# A minibinder against a gamma carbonic anhydrase family protein

The surface we are looking at has three parts: a helix carrying both charged and nonpolar side chains, a pair of strands offering leucine, isoleucine and arginine, and a patch of loops rich in small residues. It belongs to a gamma carbonic anhydrase family protein from Eubacteriales, and a 71-residue minibinder covers it with two helices and their adjoining loops.

Here is the target: MFYPANGKSPQLSPTARIAQGARLVGQVQLMENSSVWYNAVLRADNAPITIGEGSNVQDNCTLHTDPNYPITVGKEVSIGHGAILHGCTVGDHCTIGMGAILLNGAVIEENCLIAAGALVTQNTVVPAGSLVIGSPAVVRRSLREEEILHLQSAAQEYVHAAAEQLDCPQR

And here is our starting binder: GDSGAELSEEEREELRESRRRRREFFKDMIREFKEGGDDEDAEQLLQFFFMFPPDPDSEEFKEEAEEIMRQ

A model of the two together, with the target as the first chain:
């Protein structure tokens, strides 16, 4: 489940939780109350992957880095089933829809909702508080304040679900 | 330890209400795009009902959202 790469190994907070079948390779950092779900692959053999506090990486996600393209996921982010994050940055409180693809150098600023199946192309900057849909992805509108508040609570729900269902390998 | 495992009765009820409100807002968002003629966009938003852990109310909202898509 944990694999070294280039002399670096995954580092997990004591409260990070990992489902069976998840694979972490190289310089992966999981912060407090983060979770990685069934069969997700986080491969940080070319640059680091950091998963922020209270964030979740759901079933069958693939996160992979390139040289000079680390992955940084902020706090309280939900990354939906089967999403692909490749060398990108995701700000705090974002929701990444199922099967979305984020390519090298993409920057998703805080409080964004990326719809299922969206393709965020290389080096695209998505402004804070955006509703983003499509392949290739476009900003359809700004999120309303109420919508942002509801999305911010979604990652907390996954912290609770992980505590009920998953183990802490580093406890 | 496991700080998330010790919610009070009041905290659990607040979480349940928050989940319900979030599902309501996704339903309203889907209706917005469906009524605006953006059926493909509405379809992509429907998938959020499948992304979160199930709870007793999630099937009701999922069925209602699917009905909006049939209009």

Every structure and every shift in binding you will meet is a computed prediction, unconfirmed by experiment. Each mutant carries one replacement in the binder and is compared with the parent, the best design up to that point.

## Nonpolar contacts on the two helices

We begin with p.Leu45Gln, in the binder's second helix, where leucine rests on the target's Ile133. With this replacement, the binder is predicted to bind less strongly. The model cannot place the mutant with confidence, so we can only suppose that a polar amide is a poor partner for isoleucine.

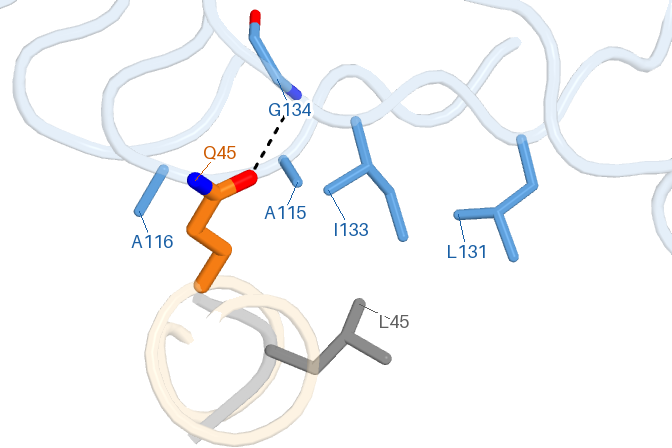
The p.Leu45Gln site near target Leu131 and Ile133, with the old side chain gray, the new one orange and target residues blue. In every panel, a dashed line is a polar contact in that particular model; the text counts only contacts that most of the models share.

Now take p.Phe25Met, in the first helix, where the ring lies against the target's Glu147, His150 and Leu151. Predicted binding is greatly improved, and this mutant becomes the parent. Methionine keeps the same partners, while the binder's Arg23 gains a salt bridge to target Glu157 and its Phe52 also reaches that glutamate. Perhaps a flexible side chain lets the helix settle better than a rigid ring does.

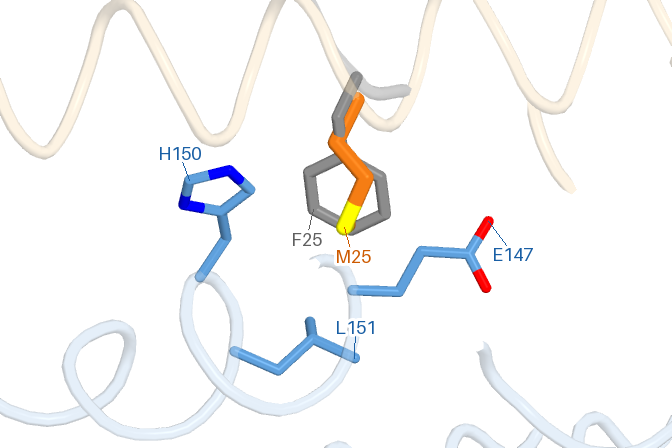
The p.Phe25Met site with target Glu147, His150 and Leu151.

## Around the target's strands and helix

Further along the first helix is p.Glu32Thr. The glutamate forms salt bridges with the target's Arg141 and Arg144, though it also sits near the like-charged Glu147. In this model, the replacement appears to leave the binder far worse at binding. Threonine finds no lasting contact, presumably being too short and lacking the charge.

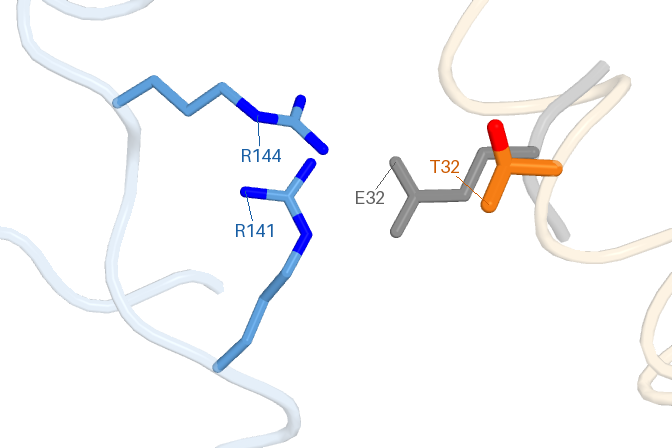
The p.Glu32Thr site with target Arg141 and Arg144.

With p.Phe52His we move to the loop after the second helix, where phenylalanine nestles among the target's Ser78, Ala154, Glu157 and Tyr158. This is likely a major setback. Histidine makes a backbone hydrogen bond to Tyr158 but loses the packing, and the binder's Arg23 and Asp38 lose their salt bridges. The site seems to want a larger, less polar ring.

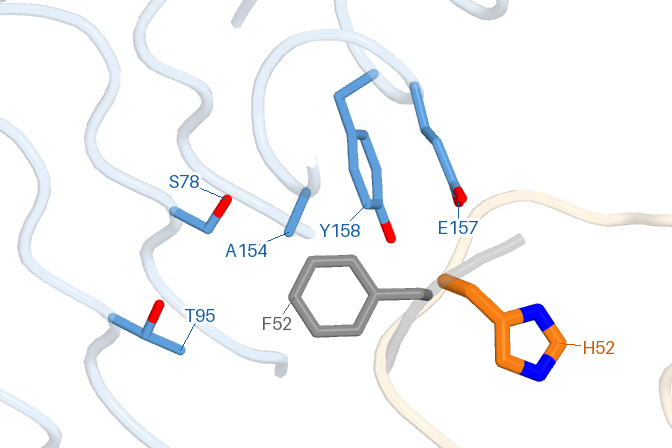
The p.Phe52His site with target Ser78, Ala154, Glu157 and Tyr158.

Consider p.Asp41Asn, in the second helix. Aspartate touches the target's Ile133 and pairs with its Arg140. If we make this replacement, we expect weaker binding. Asparagine still meets Ile133, but it no longer engages Arg140, which probably accounts for the cost.

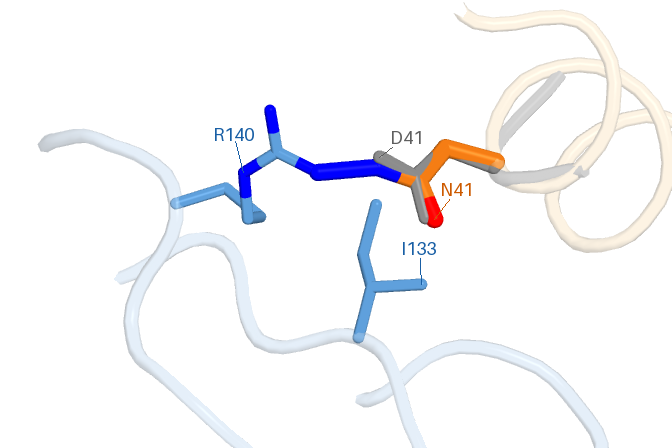
The p.Asp41Asn site with target Ile133 and Arg140.

We return to the leucine on the target's Ile133 with p.Leu45Lys. Modelled binding is severely impaired. Lysine still touches Ile133 and adds a backbone hydrogen bond with target Ala116, but the binder's Phe33 loses Ile133 and its Phe26 loses target Leu113. Like glutamine, lysine may bring too much polarity into a nonpolar cluster.

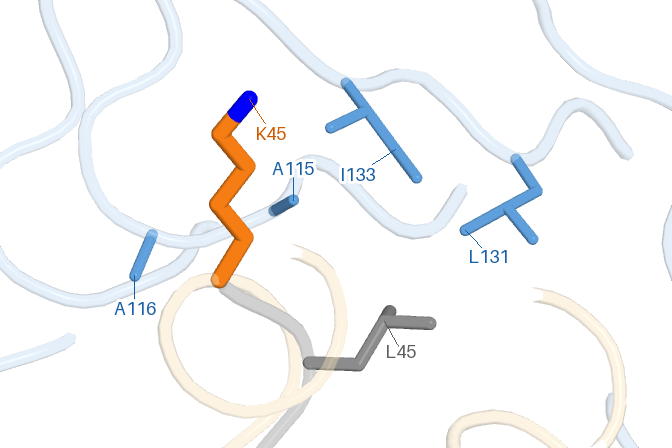
The p.Leu45Lys site with target Ala116, Leu131 and Ile133.

Next is p.Pro53Ala, at a loop proline that leans on the target's Glu157 and Tyr158. The model suggests this leaves the binder worse at binding. Alanine holds no steady contact, and the binder's Met51 slips off target Thr95. Proline plausibly supplies both a packing surface and stiffness for the loop.

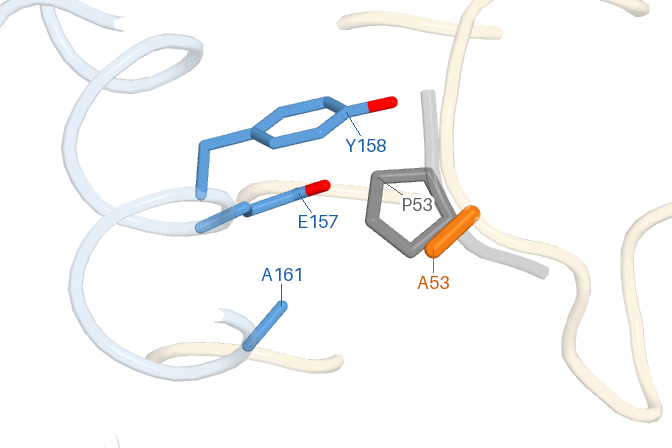
The p.Pro53Ala site with target Glu157, Tyr158 and Ala161.

What about p.Arg22Lys, in the first helix? Arginine hydrogen-bonds to the target's Ser153 and His150 backbone, lies against Ala154, and forms a salt bridge with Glu157. The replacement is likely a step backward. Lysine keeps the salt bridge and the serine bond but drops the backbone bond. Charge alone seems insufficient, since arginine's broad tip can serve more partners at once.

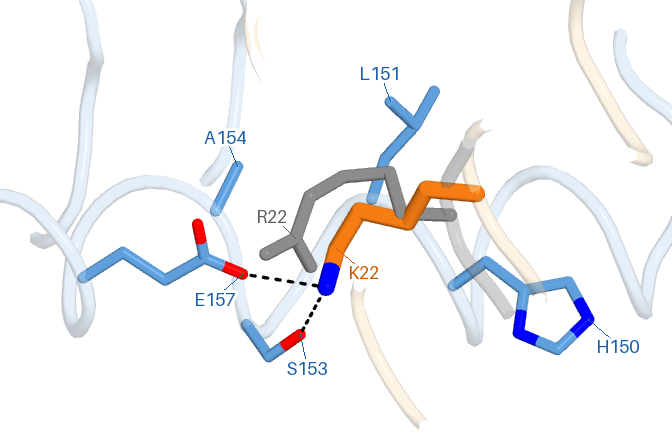
The p.Arg22Lys site with target His150, Ser153, Ala154 and Glu157.

## The binder's opening loop and charged rim

In the opening loop we have p.Gly4Ala, where glycine only grazes the target's Arg17 and Ala163. This mutant is predicted to bind about as strongly, and the parent stays. Alanine makes no lasting contact, so the position probably contributes little.

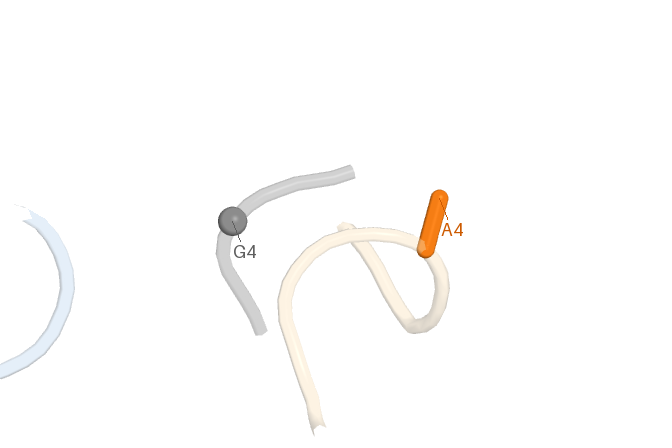
The p.Gly4Ala site, with the old binder laid onto the new pose and no target residue near enough to draw.

With p.Glu32Tyr we revisit the glutamate paired with the target's Arg141 and Arg144. Computed binding is sharply impaired. No reliable pose emerges, but the result suggests that a long, bulky side chain cannot stand in for the negative charge.

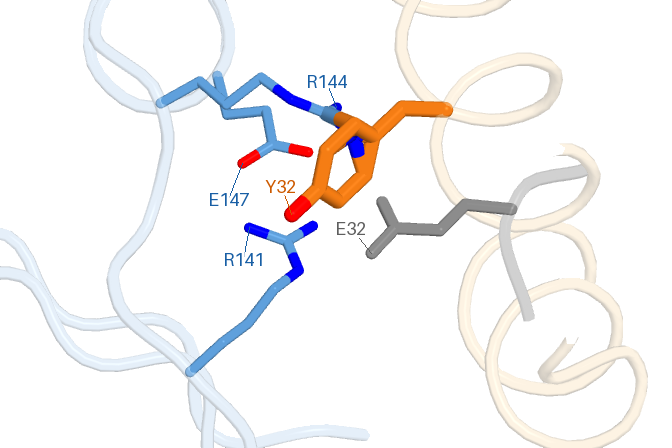
The p.Glu32Tyr site with target Arg141, Arg144 and Glu147.

Between the helices, p.Asp38Glu lengthens an aspartate that forms a salt bridge with the target's Arg140. In this model, the binder appears to come out worse at binding. Glutamate hardly reaches Arg140 despite its identical charge, so the extra carbon probably misplaces the carboxylate.

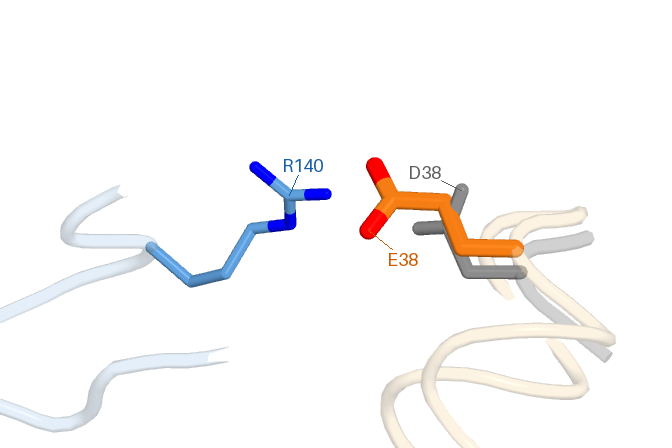
The p.Asp38Glu site with target Arg140.

Then comes p.Arg19Asn, in the first helix, where arginine lies against the target's Glu157. This is likely a setback. Asparagine keeps that contact, but the binder's Arg23 loses its bridge to Glu157 and its Phe26 leaves target Leu151, even as other contacts form. Removing a positive charge beside a glutamate may matter, though the contacts give no clean explanation.

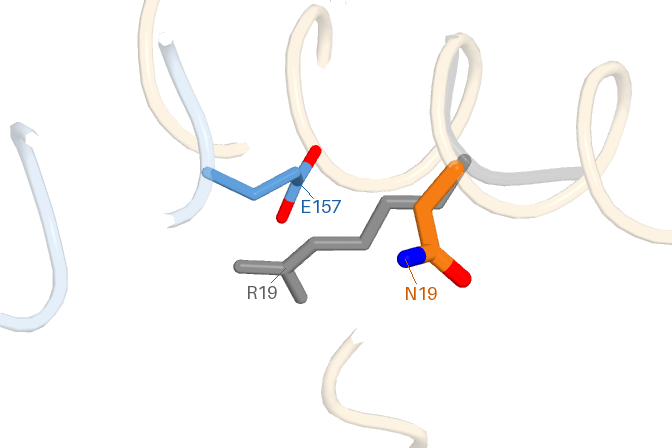
The p.Arg19Asn site with target Glu157.

## The second helix and the target's loops

Look now at p.Gln44Ala, where glutamine presses on the target's Ile133. So edited, the binder is expected to bind more strongly, and this mutant is our new parent, with Met25 retained. Alanine just brushes the target's Ala115, Ala116 and Ile133, while the binder's Phe52 gains target Thr95. A smaller side chain may let the helix seat more snugly.

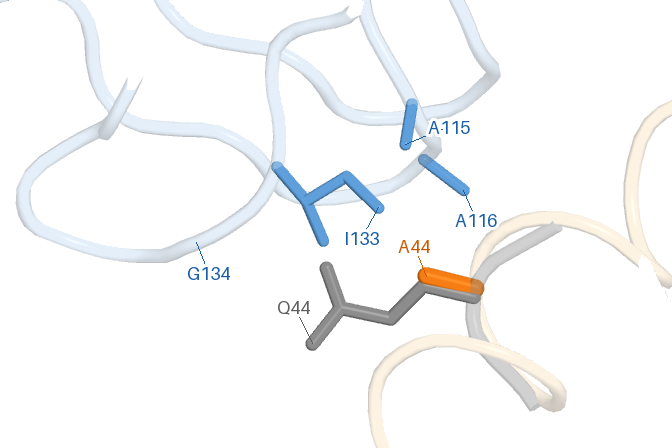
The p.Gln44Ala site with target Ala115, Ala116 and Ile133.

For p.Met51Gln, picture a methionine spread across the target's Ser78, Gly80 and the stretch from Thr95 to Met98, its backbone bonded to Tyr158. Predicted binding is impaired. Glutamine keeps that bond and adds hydrogen bonds to the backbone of target Ile96 and Met98, but it packs less widely. Those new bonds apparently do not repay the cost of burying an amide.

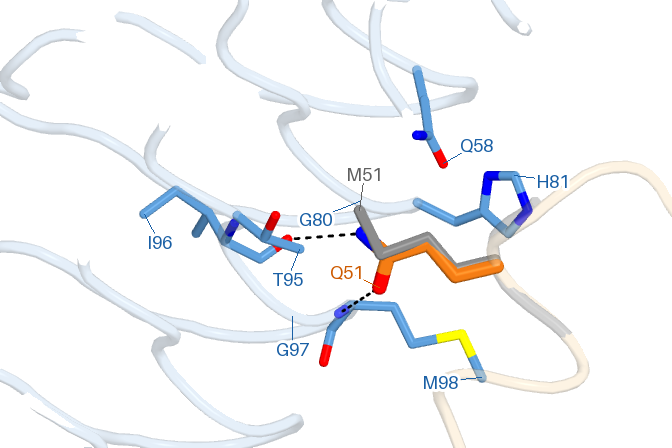
The p.Met51Gln site with target Gly80, Thr95, Ile96, Gly97 and Met98.

One turn back is p.Phe48Leu, whose ring covers the target's Thr95, Gly97, Leu113 and Ala115. The replacement appears, in the model, to make a poorer binder. Leucine loses Thr95 and keeps the rest, suggesting that this patch needs breadth as well as a nonpolar surface.

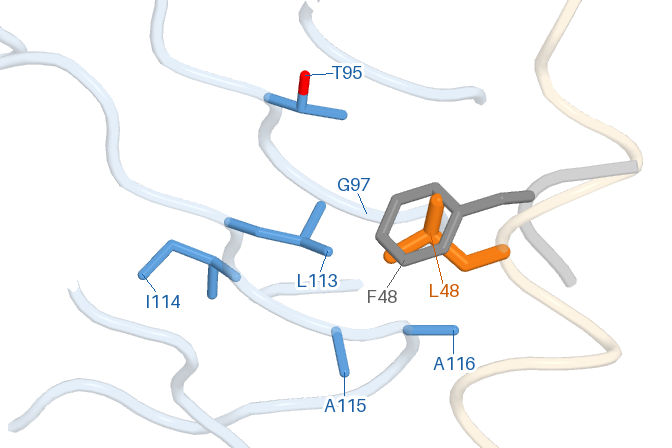
The p.Phe48Leu site with target Thr95, Gly97, Leu113 and Ala115.

## The first helix and the target's arginines

With p.Glu32Ala, we trim the glutamate that bridges the target's Arg141 and Arg144 to a methyl group. This is likely a large setback. The pose is too uncertain to read, but threonine, tyrosine and alanine all remove the carboxylate, which points to the salt bridges as an anchor.

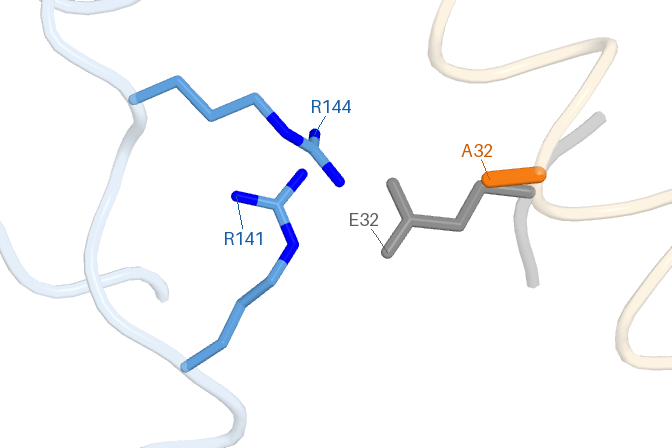
The p.Glu32Ala site with target Arg141 and Arg144, the mutant laid onto the parent's pose.

Take p.Phe26Ser, in the first helix, where the ring sits on the target's Leu151. If we make this replacement, predicted binding is much weaker. Serine only skims target His150, and the binder's Arg22 loses its hold on target Ala154 and the His150 backbone. The ring probably steadies this stretch of helix against the target.

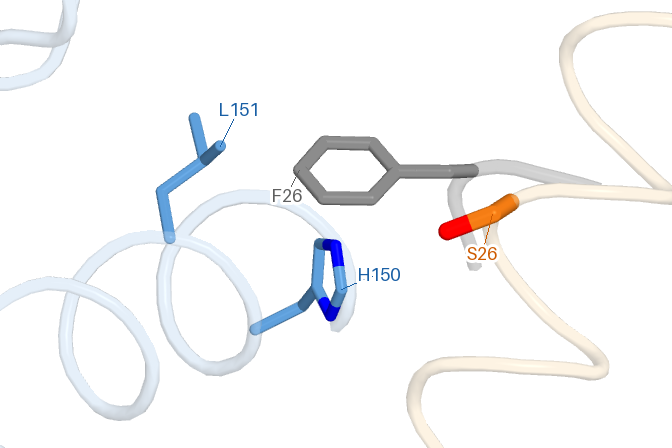
The p.Phe26Ser site with target His150 and Leu151.

In p.Asp41Gln, we again change the aspartate that meets the target's Ile133 and Arg140. Modelled binding is essentially preserved, and the parent stays. Glutamine touches both residues and hydrogen-bonds to Arg140. Asparagine, tried in an earlier parent, made no such bond, so engaging the arginine seems to matter more here than carrying a charge.

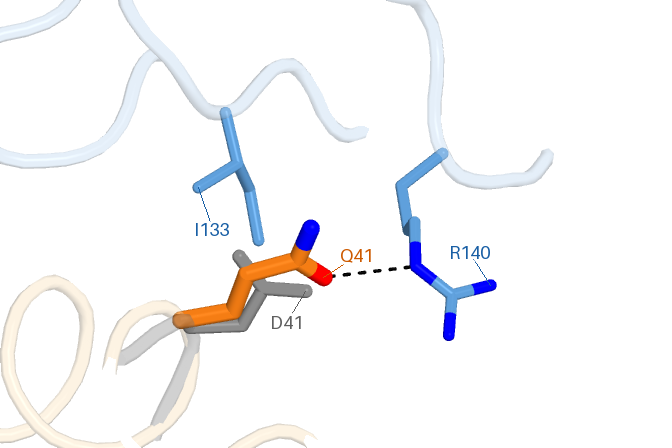
The p.Asp41Gln site with target Ile133 and Arg140.

## What this surface asks of a binder

The best design carries p.Phe25Met and p.Gln44Ala. It is predicted to bind far better than the start, with a confidently modelled interface.

Here is its sequence: GDSGAELSEEEREELRESRRRRREMFKDMIREFKEGGDDEDAEALLQFFFMFPPDPDSEEFKEEAEEIMRQ

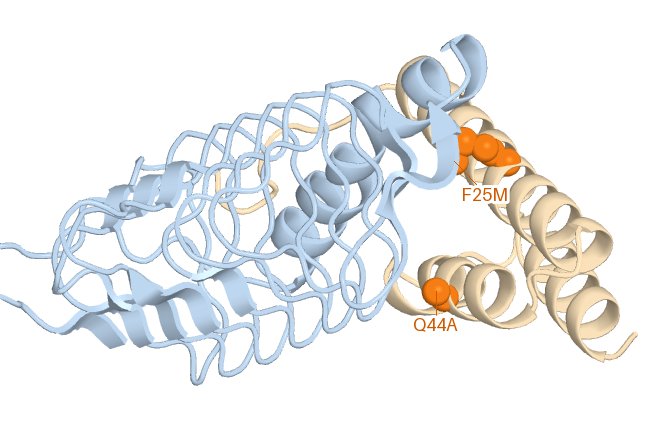
The final complex, with the target pale blue, the binder pale orange and the side chains that differ from the start as orange spheres.

The predictions favor a nonpolar center. In the binder, that means phenylalanines at 26, 48 and 52, Leu45 against the target's Ile133, and Met51 and Pro53 beside the target's loops and helix. They also favor flexible methionine at binder position 25 and small alanine at 44.

Around that center, they favor precisely placed polar partners: the binder's Glu32 for target Arg141 and Arg144, its Asp38 and either aspartate or glutamine at 41 for target Arg140, and its arginines at 19 and 22 facing target Glu157.

What they discourage is adding polarity to the center, shrinking the rings at binder positions 26, 48 and 52, removing the charge at 32, or assuming that two side chains of the same charge are interchangeable.